# Minibinder variants against a Methylobacterium DUF6894 domain-containing protein

Target sequence: MPRFFFHLRHAPGPDGLARDPEGDALPGPGEARAHALAIARGLIARTRVHAVRDWFACTFEVTDEDDRPVMAVPFSDTVMADED

Starting binder sequence: SAARYRLNVLTAYVFARARRKMADEPERVERLIEKASRRIEKRFDEGGTAGISSMADVRRVFDEVARESQ

A model of the two together, with the target as the first chain:
Amino acid sequence: MPRFFFHLRHAPGPDGLARDPEGDALPGPGEARAHALAIARGLIARTRVHAVRDWFACTFEVTDEDDRPVMAVPFSDTVMADED
Amino acid sequence: SAARYRLNVLTAYVFARARRKMADEPERVERLIEKASRRIEKRFDEGGTAGISSMADVRRVFDEVARESQ
Repeated sequence: MPRFFFHLRHAPGPDGLARDPEGDALPGPGEARAHALAIARGLIARTRVHAVRDWFACTFEVTDEDDRPVMAVPFSDTVMADED
Repeated sequence: SAARYRLNVLTAYVFARARRKMADEPERVERLIEKASRRIEKRFDEGGTAGISSMADVRRVFDEVARESQ
């Protein structure tokens, strides 16, 4: 099963990317997108707890095992994916 | 500060992944997160970025807390 890595882009530059060292084994890109949105929803729901000003400005930069770009999933997509 | 904000982002992300991995133990994961959060805050208050600054540092604290609670 392919492994996808969900790097969190929260600001420009190298210090603005929180790299996922572990990744998740998922059947394909559709499942990877759904997984990214689920994580993003959890973060957005807990905005007050973590004192992070704007999760909606963040993006998951998803790569494969070879560090090749697969997709980018903006946190704002959670609104379009039936979450408010 | 920029360093505290970055630590908050890293901590939130590590905790979000822990919640997903331990979805079958939601009460336990929240207790671990509470302990880990206090320890992370203490290390940053005592040493700033020298005390704790990376994703690996945050994960290590969570793993330490999880092992202590087994």

All structures here are computed models, and the effects on binding are predicted from them, not measured.

1. Mutant: F15N; predicted classification: affinity-neutral. Position 15, in the binder's first helix, makes no consistent contact with the target as either phenylalanine or asparagine, which may explain why a small polar group can replace the ring. The starting binder remains the parent sequence.

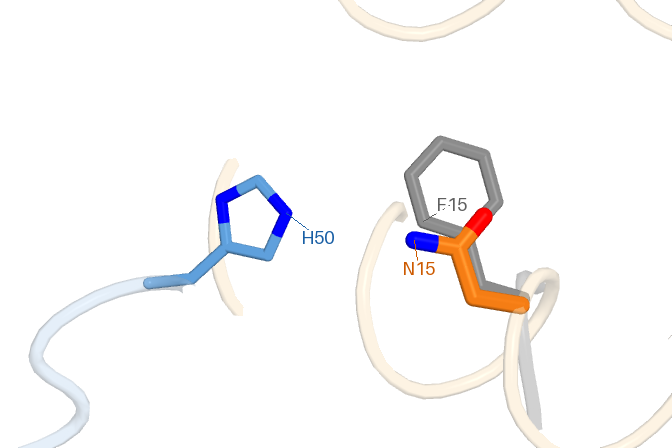
F15N is shown with target His50, with the old side chain gray, the new one orange and the target blue, as in all close-ups. Each close-up shows one of several predicted models, with close polar atoms joined by dashes; the description keeps to bonds found in a majority of the models.

2. Y5I+A16E, applied to helix 1, yields a tighter predicted binder. Ile5 gives up the contact of Tyr5 with target Val52. Glu16 keeps the alanine's contact with target Leu43, reaches Gly42 and forms a salt bridge with Arg46, while binder Arg20 loses its hydrogen bond to target His35. The new charge pair plausibly helps, though neither substitution is tested alone. Both enter the parent sequence.

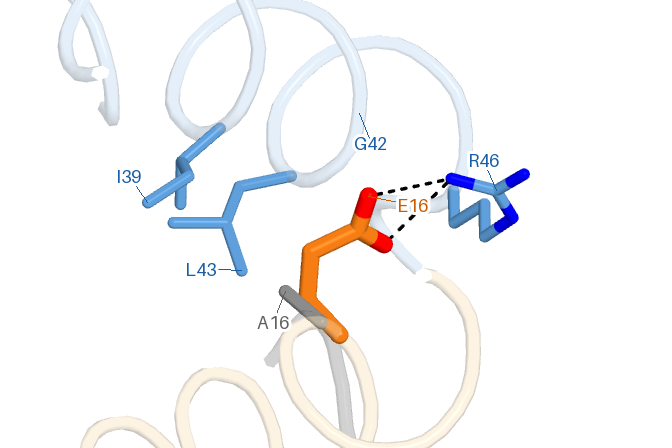
A16E is shown with target Ile39, Gly42, Leu43 and Arg46.

3. Once E16K+R59H is introduced, the predicted interaction weakens sharply. The substitutions remove the partners of target Arg46 and Glu22, from helices 1 and 3 respectively. Lys16 might be repelled by Arg46, but the mutant cannot be placed reliably on the target, so its contacts are unknown.

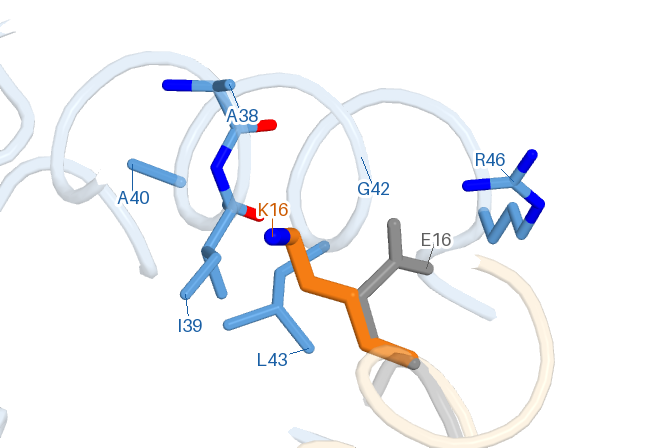
E16K is laid onto the parent's pose, near target Ile39, Leu43 and Arg46.

4. Following N8F+R17Y, predicted binding is greatly reduced. In helix 1, Phe8 meets target Thr47, His50 and Val52, where Asn8 has no lasting contact. Tyr17, however, trades the arginine's salt bridges with target Asp20 and Asp24 for a glancing touch on Glu22, Gly23 and Asp24. A neutral ring probably suits this acidic loop poorly.

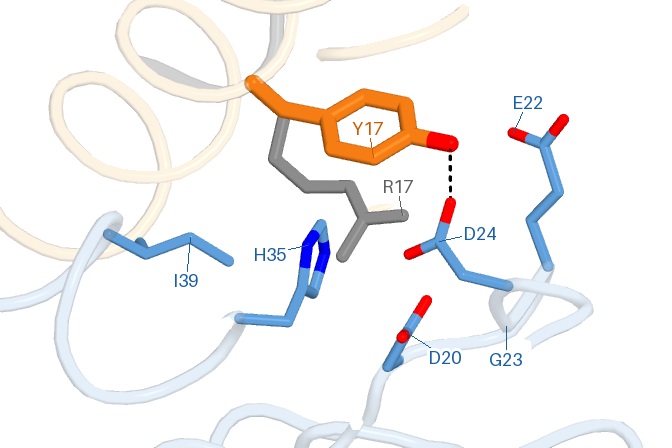
R17Y is shown with target Asp20, Glu22, Gly23 and Asp24.

5. Swapping in A12I is expected to leave a much weaker binder. Ala12, in helix 1, rests against target Trp55. Isoleucine also reaches Leu43 and Thr47, but binder Val9 comes away from target Leu8. The branched side chain may be too bulky here, propping the helix off the surface despite the added contacts.

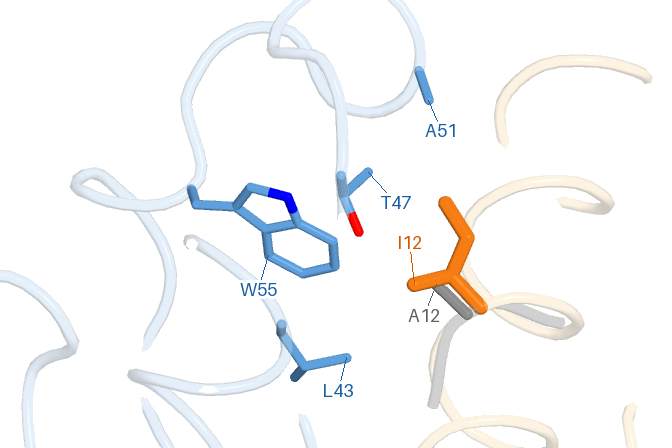
A12I is shown with target Leu43, Thr47, Ala51 and Trp55.

6. Mutant: R59L; predicted classification: affinity-enhancing. In helix 3, a salt bridge with target Glu22 gives way to leucine packing against Pro21 and Glu22. Binder Arg17 now pairs with Glu22, and binder Met55 shifts from target Ala18 to Asp20. The binder thus seems to gain nonpolar contact with the proline while the glutamate still has a partner. R59L joins the parent sequence.

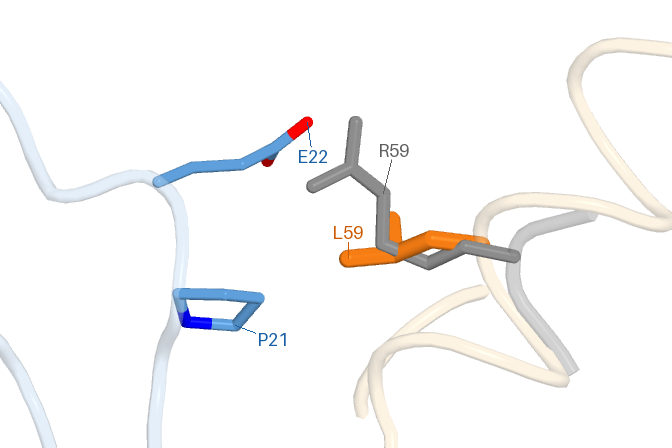
R59L is shown with target Pro21 and Glu22.

7. R17H+M55N yields a far looser binder in the prediction. His17, shorter and mostly uncharged, keeps none of the arginine's salt bridges with target Asp20, Glu22 and Asp24. In helix 3, Asn55 leaves target Asp20 and Pro21 to touch Ala18 and hydrogen-bond to the Arg19 backbone. Binder Tyr13 also loses target Ile39. The missing charge is a likely cause, but is not isolated.

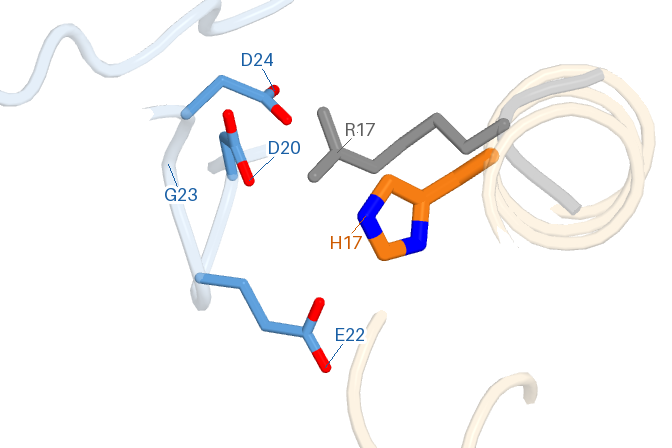
R17H is shown with target Asp20, Glu22, Gly23 and Asp24.

8. Once R19K is introduced, the modelled interaction weakens. Arg19, in helix 1, lies against target Arg46 despite their like charges. Lysine keeps the repulsion without the packing, and binder Val9 loses target Leu8. Arginine's flat guanidinium group may offer a contact surface that lysine lacks.

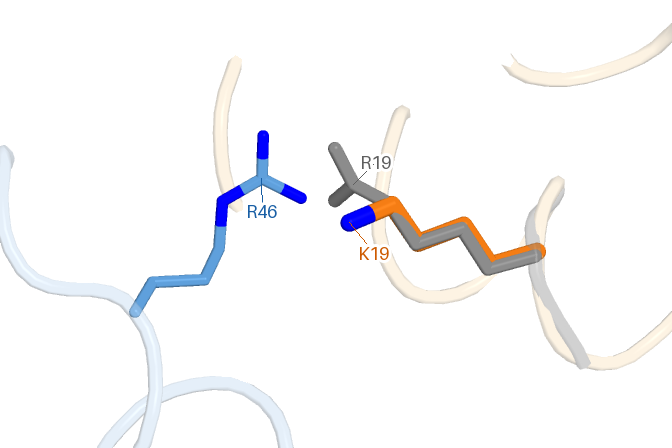
R19K is shown with target Arg46.

9. Following A12E+M55K, predicted binding falls steeply. The parent's Ala12 contacts target Trp55 and its Met55 contacts Asp20 and Pro21, but the mutant has no dependable bound arrangement to compare. A larger, charged group at position 12 could be costly, in keeping with A12I, though Lys55 may share the blame.

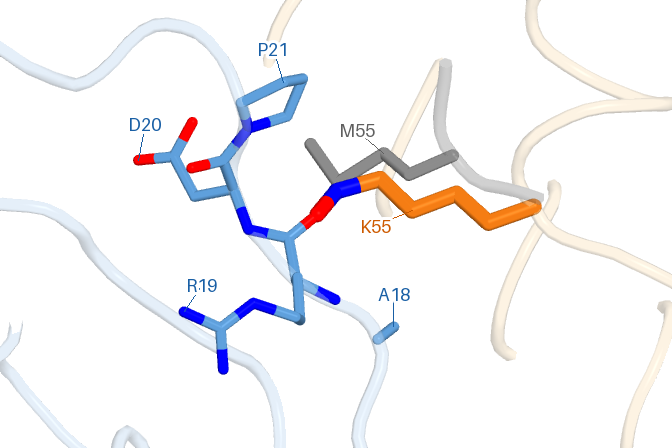
M55K is shown with target Ala18, Arg19, Asp20 and Pro21.

10. Swapping in R6H+R17K gives a stronger predicted binder. Early in helix 1, Arg6 simply leans on target His10, whereas His6 hydrogen-bonds to His10 and the Asp15 backbone and nestles against both residues and Ala18. Lys17 keeps the salt bridge to target Asp24 but loses those to Asp20 and Glu22. The histidine's closer polar fit may drive the gain, although the effects are not separated. Both substitutions enter the parent sequence.

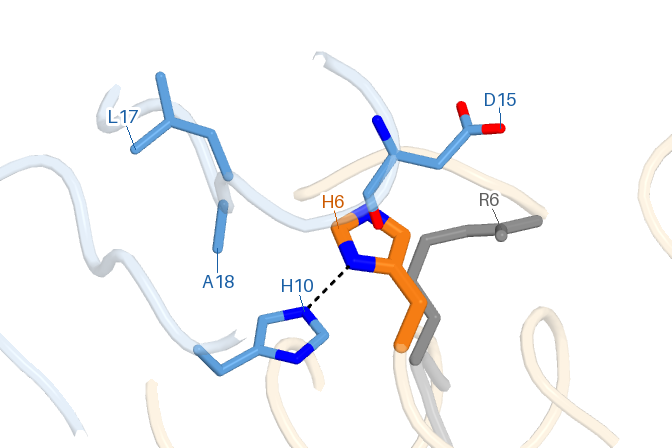
R6H is shown with target His10, Asp15, Leu17 and Ala18.

11. Mutant: Y13F+E16R; predicted classification: strongly affinity-reducing. In helix 1, Phe13 lacks the hydroxyl that bonds Tyr13 to the backbone of target Phe6, and Arg16 reverses the charge facing target Arg46. Either could hurt, and no trustworthy complex emerges to show what contacts remain.

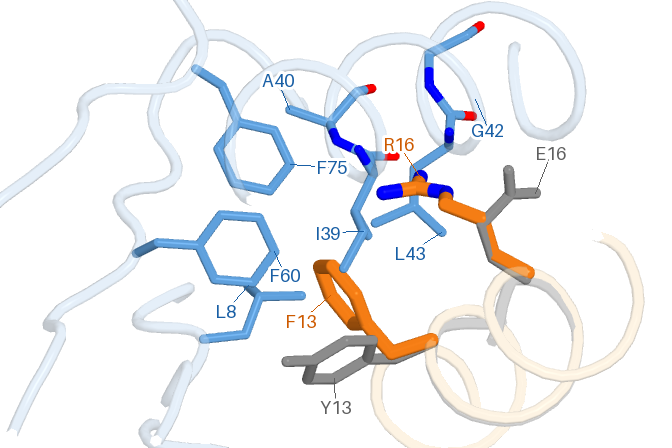
Y13F+E16R is laid onto the parent's pose, near target Leu8, Ile39, Leu43 and Phe60.

12. N8F+Y13L, applied to the parent sequence, yields a looser predicted binder. Asn8, which in this parent hydrogen-bonds to the backbone of target Ala51, becomes a ring resting on Ala51 and Val52, and binder Val9 loses Val52. Leu13 retains target Leu8 and Phe60 but gives up Ile39 and the bond to Phe6. The new packing apparently does not repay these losses.

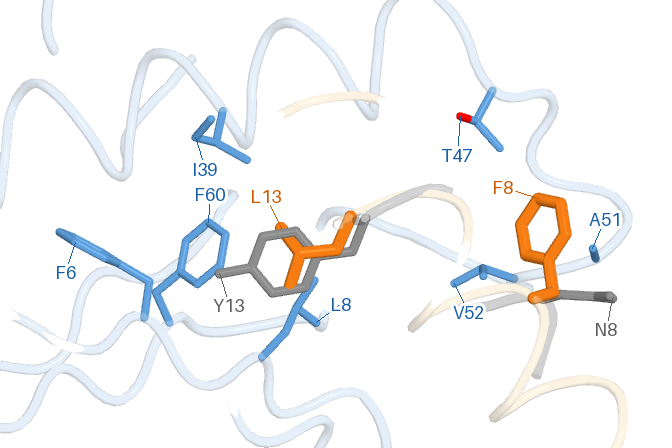
N8F+Y13L is shown with target Phe6, Leu8, Ile39, Ala51, Val52 and Phe60.

13. Once K17H+R20I is introduced into helix 1, the computed interaction weakens. His17 contacts target Asp24 through a hydrogen bond instead of a salt bridge. Ile20 settles on target Ala38 and Ile39, which Arg20 only grazes, and binder Lys21 parts from target Glu22. Poorer charge pairing with the acidic loop may outweigh the nonpolar gain.

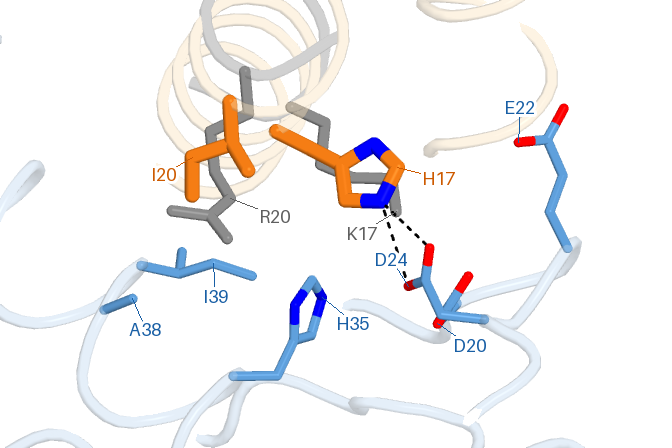
K17H+R20I is shown with target Glu22, Asp24, Ala38 and Ile39.

14. Following N8F+L59A, predicted binding is essentially unaltered. Phe8 exchanges the bond to target Ala51 for contact with Thr47 and His50, while Ala59 no longer reaches Pro21 or Glu22. Binder His6, Val9 and Met55 shed some packing, and Lys17 gains target Asp20. Gains and losses may cancel, and the parent sequence stands.

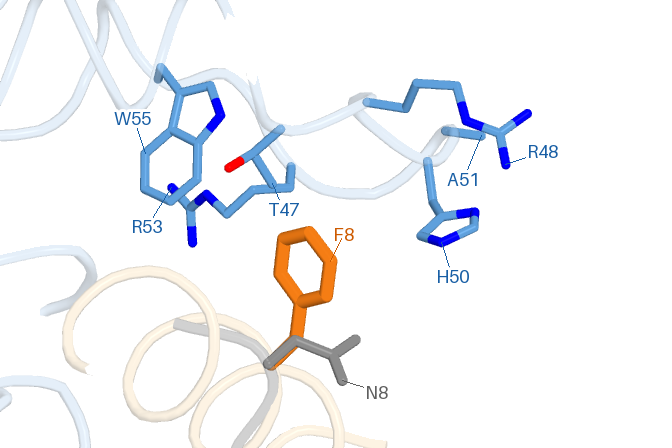
N8F is shown with target Thr47, His50, Ala51 and Trp55.

15. Swapping in Y13N+E16H is expected to leave a far weaker binder. Asn13 merely brushes target Leu8, losing the tyrosine's hold on Phe6, Ile39 and Phe60. His16 touches target Ile39 in place of Gly42, Leu43 and Arg46. A small polar residue probably covers the hydrophobic patch badly, though both substitutions may contribute.

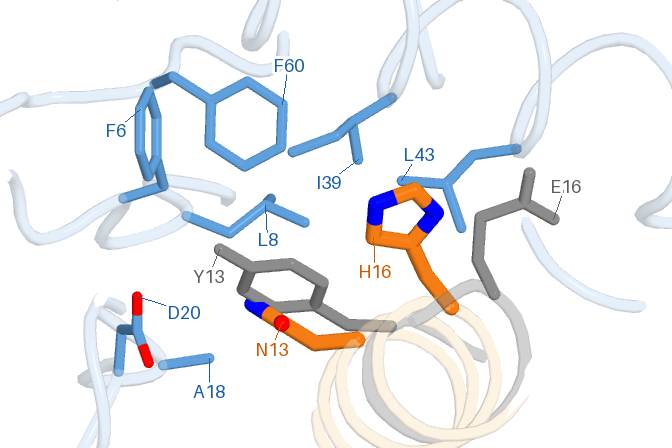
Y13N+E16H is shown with target Phe6, Leu8, Ile39, Leu43 and Phe60.

16. Mutant: K17M; predicted classification: affinity-reducing. Methionine loses the salt bridge to target Asp24 and finds no stable alternative, while binder Met55 and Leu59 lose target Asp20 and Glu22 respectively. Because methionine resembles lysine in size, this single substitution suggests that the positive charge itself matters.

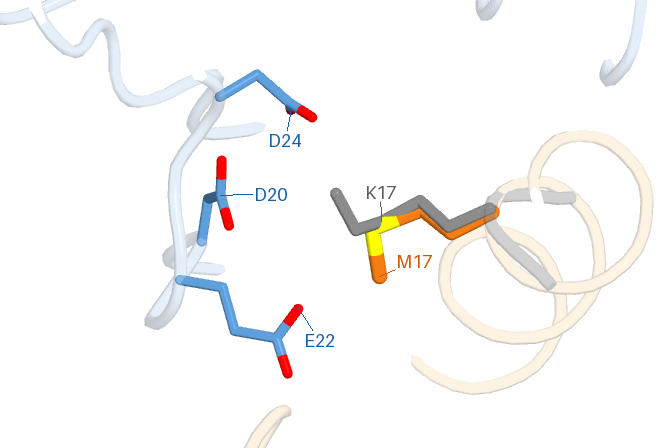
K17M is shown with target Asp20, Glu22 and Asp24.

17. E16W yields a binder predicted to be about equivalent to the parent sequence, and is not kept. Trp16 lies across target Ile39 and Gly42, giving up Leu43 and the salt bridge with Arg46. Binder Glu30 pairs with Arg46 instead, and Lys17 moves from target Asp24 to Asp20 and Glu22. These shifts may compensate, so an acid at position 16 appears dispensable.

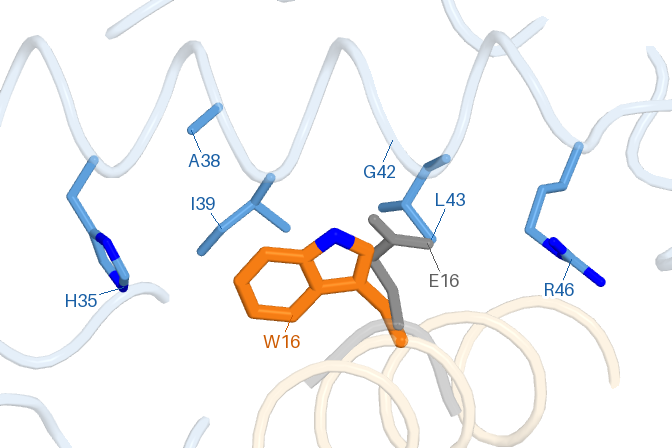
E16W is shown with target Ile39, Gly42, Leu43 and Arg46.

18. Once Y13L is introduced alone, the predicted interaction weakens. Leucine again keeps target Leu8 and Phe60 while losing Ile39 and the Phe6 backbone bond. Binder Glu16 picks up Ile39 and Lys17 gains target Asp20, apparently without making up the difference. Tyrosine's reach, its hydroxyl or both seem to matter beyond simple hydrophobicity.

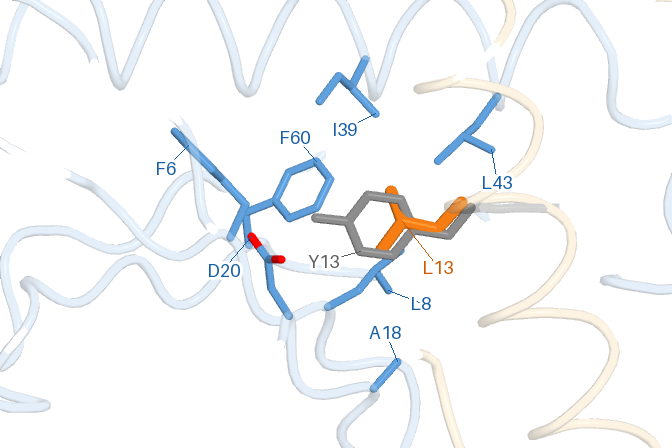
Y13L is shown with target Phe6, Leu8, Ile39 and Phe60.

19. Following Y13L+G47H, predicted binding is reduced. Leu13 loses the same contacts as before, and position 47, in helix 2, does not engage the target as either glycine or histidine. Y13L alone is probably enough to account for the result.

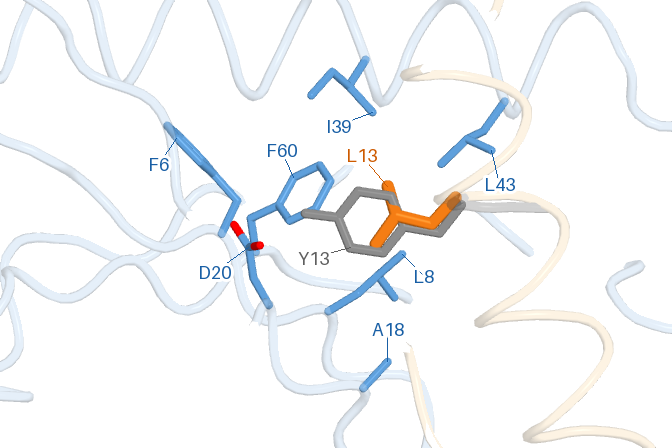
Y13L is shown in this mutant with target Phe6, Leu8, Ile39 and Phe60.

The best design overall is mutant 10, which carries Y5I+R6H+A16E+R17K+R59L relative to the start. It is predicted to bind far better than the starting binder, and its interface is modelled with confidence.

Final binder sequence: SAARIHLNVLTAYVFEKARRKMADEPERVERLIEKASRRIEKRFDEGGTAGISSMADVLRVFDEVARESQ

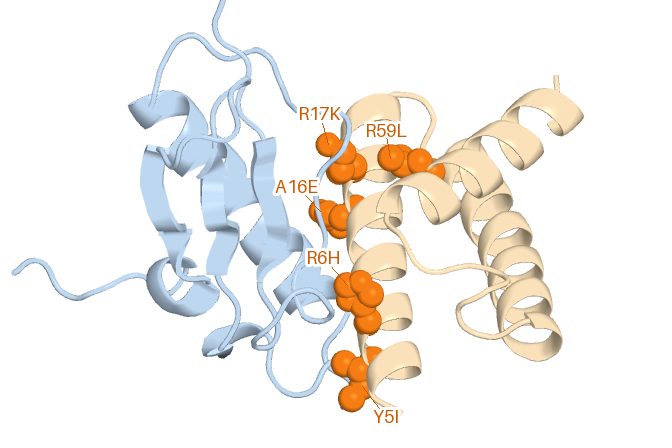
The final complex is shown with the target pale blue, the binder pale orange and the side chains that differ from the start as orange spheres.

The predictions favor an interface carried mainly by helix 1. At its center they favor tyrosine at position 13, covering target Leu8, Ile39 and Phe60 and bonding to the Phe6 backbone, beside a small alanine at position 12 against target Trp55. Binder Val9 and Leu10 add nonpolar contacts but are never varied. Position 17 is best served by lysine or arginine facing the target's acidic loop, where binder Lys21 also pairs with Glu22. Near target Arg46, glutamate and tryptophan do about equally well at position 16, and arginine is preferred to lysine at position 19. Histidine at position 6 appears to suit target His10 and Asp15, though it is tested only with R17K. From helix 3, Met55 and Leu59 cover target Pro21; leucine is preferred to arginine at position 59, although alanine is tolerated alongside N8F.

The predictions argue against added bulk at position 12, a smaller side chain at position 13 and a neutral one at position 17. They also disfavor a positive charge at position 16 and a polar or charged residue at position 55, though that evidence comes only from double mutants.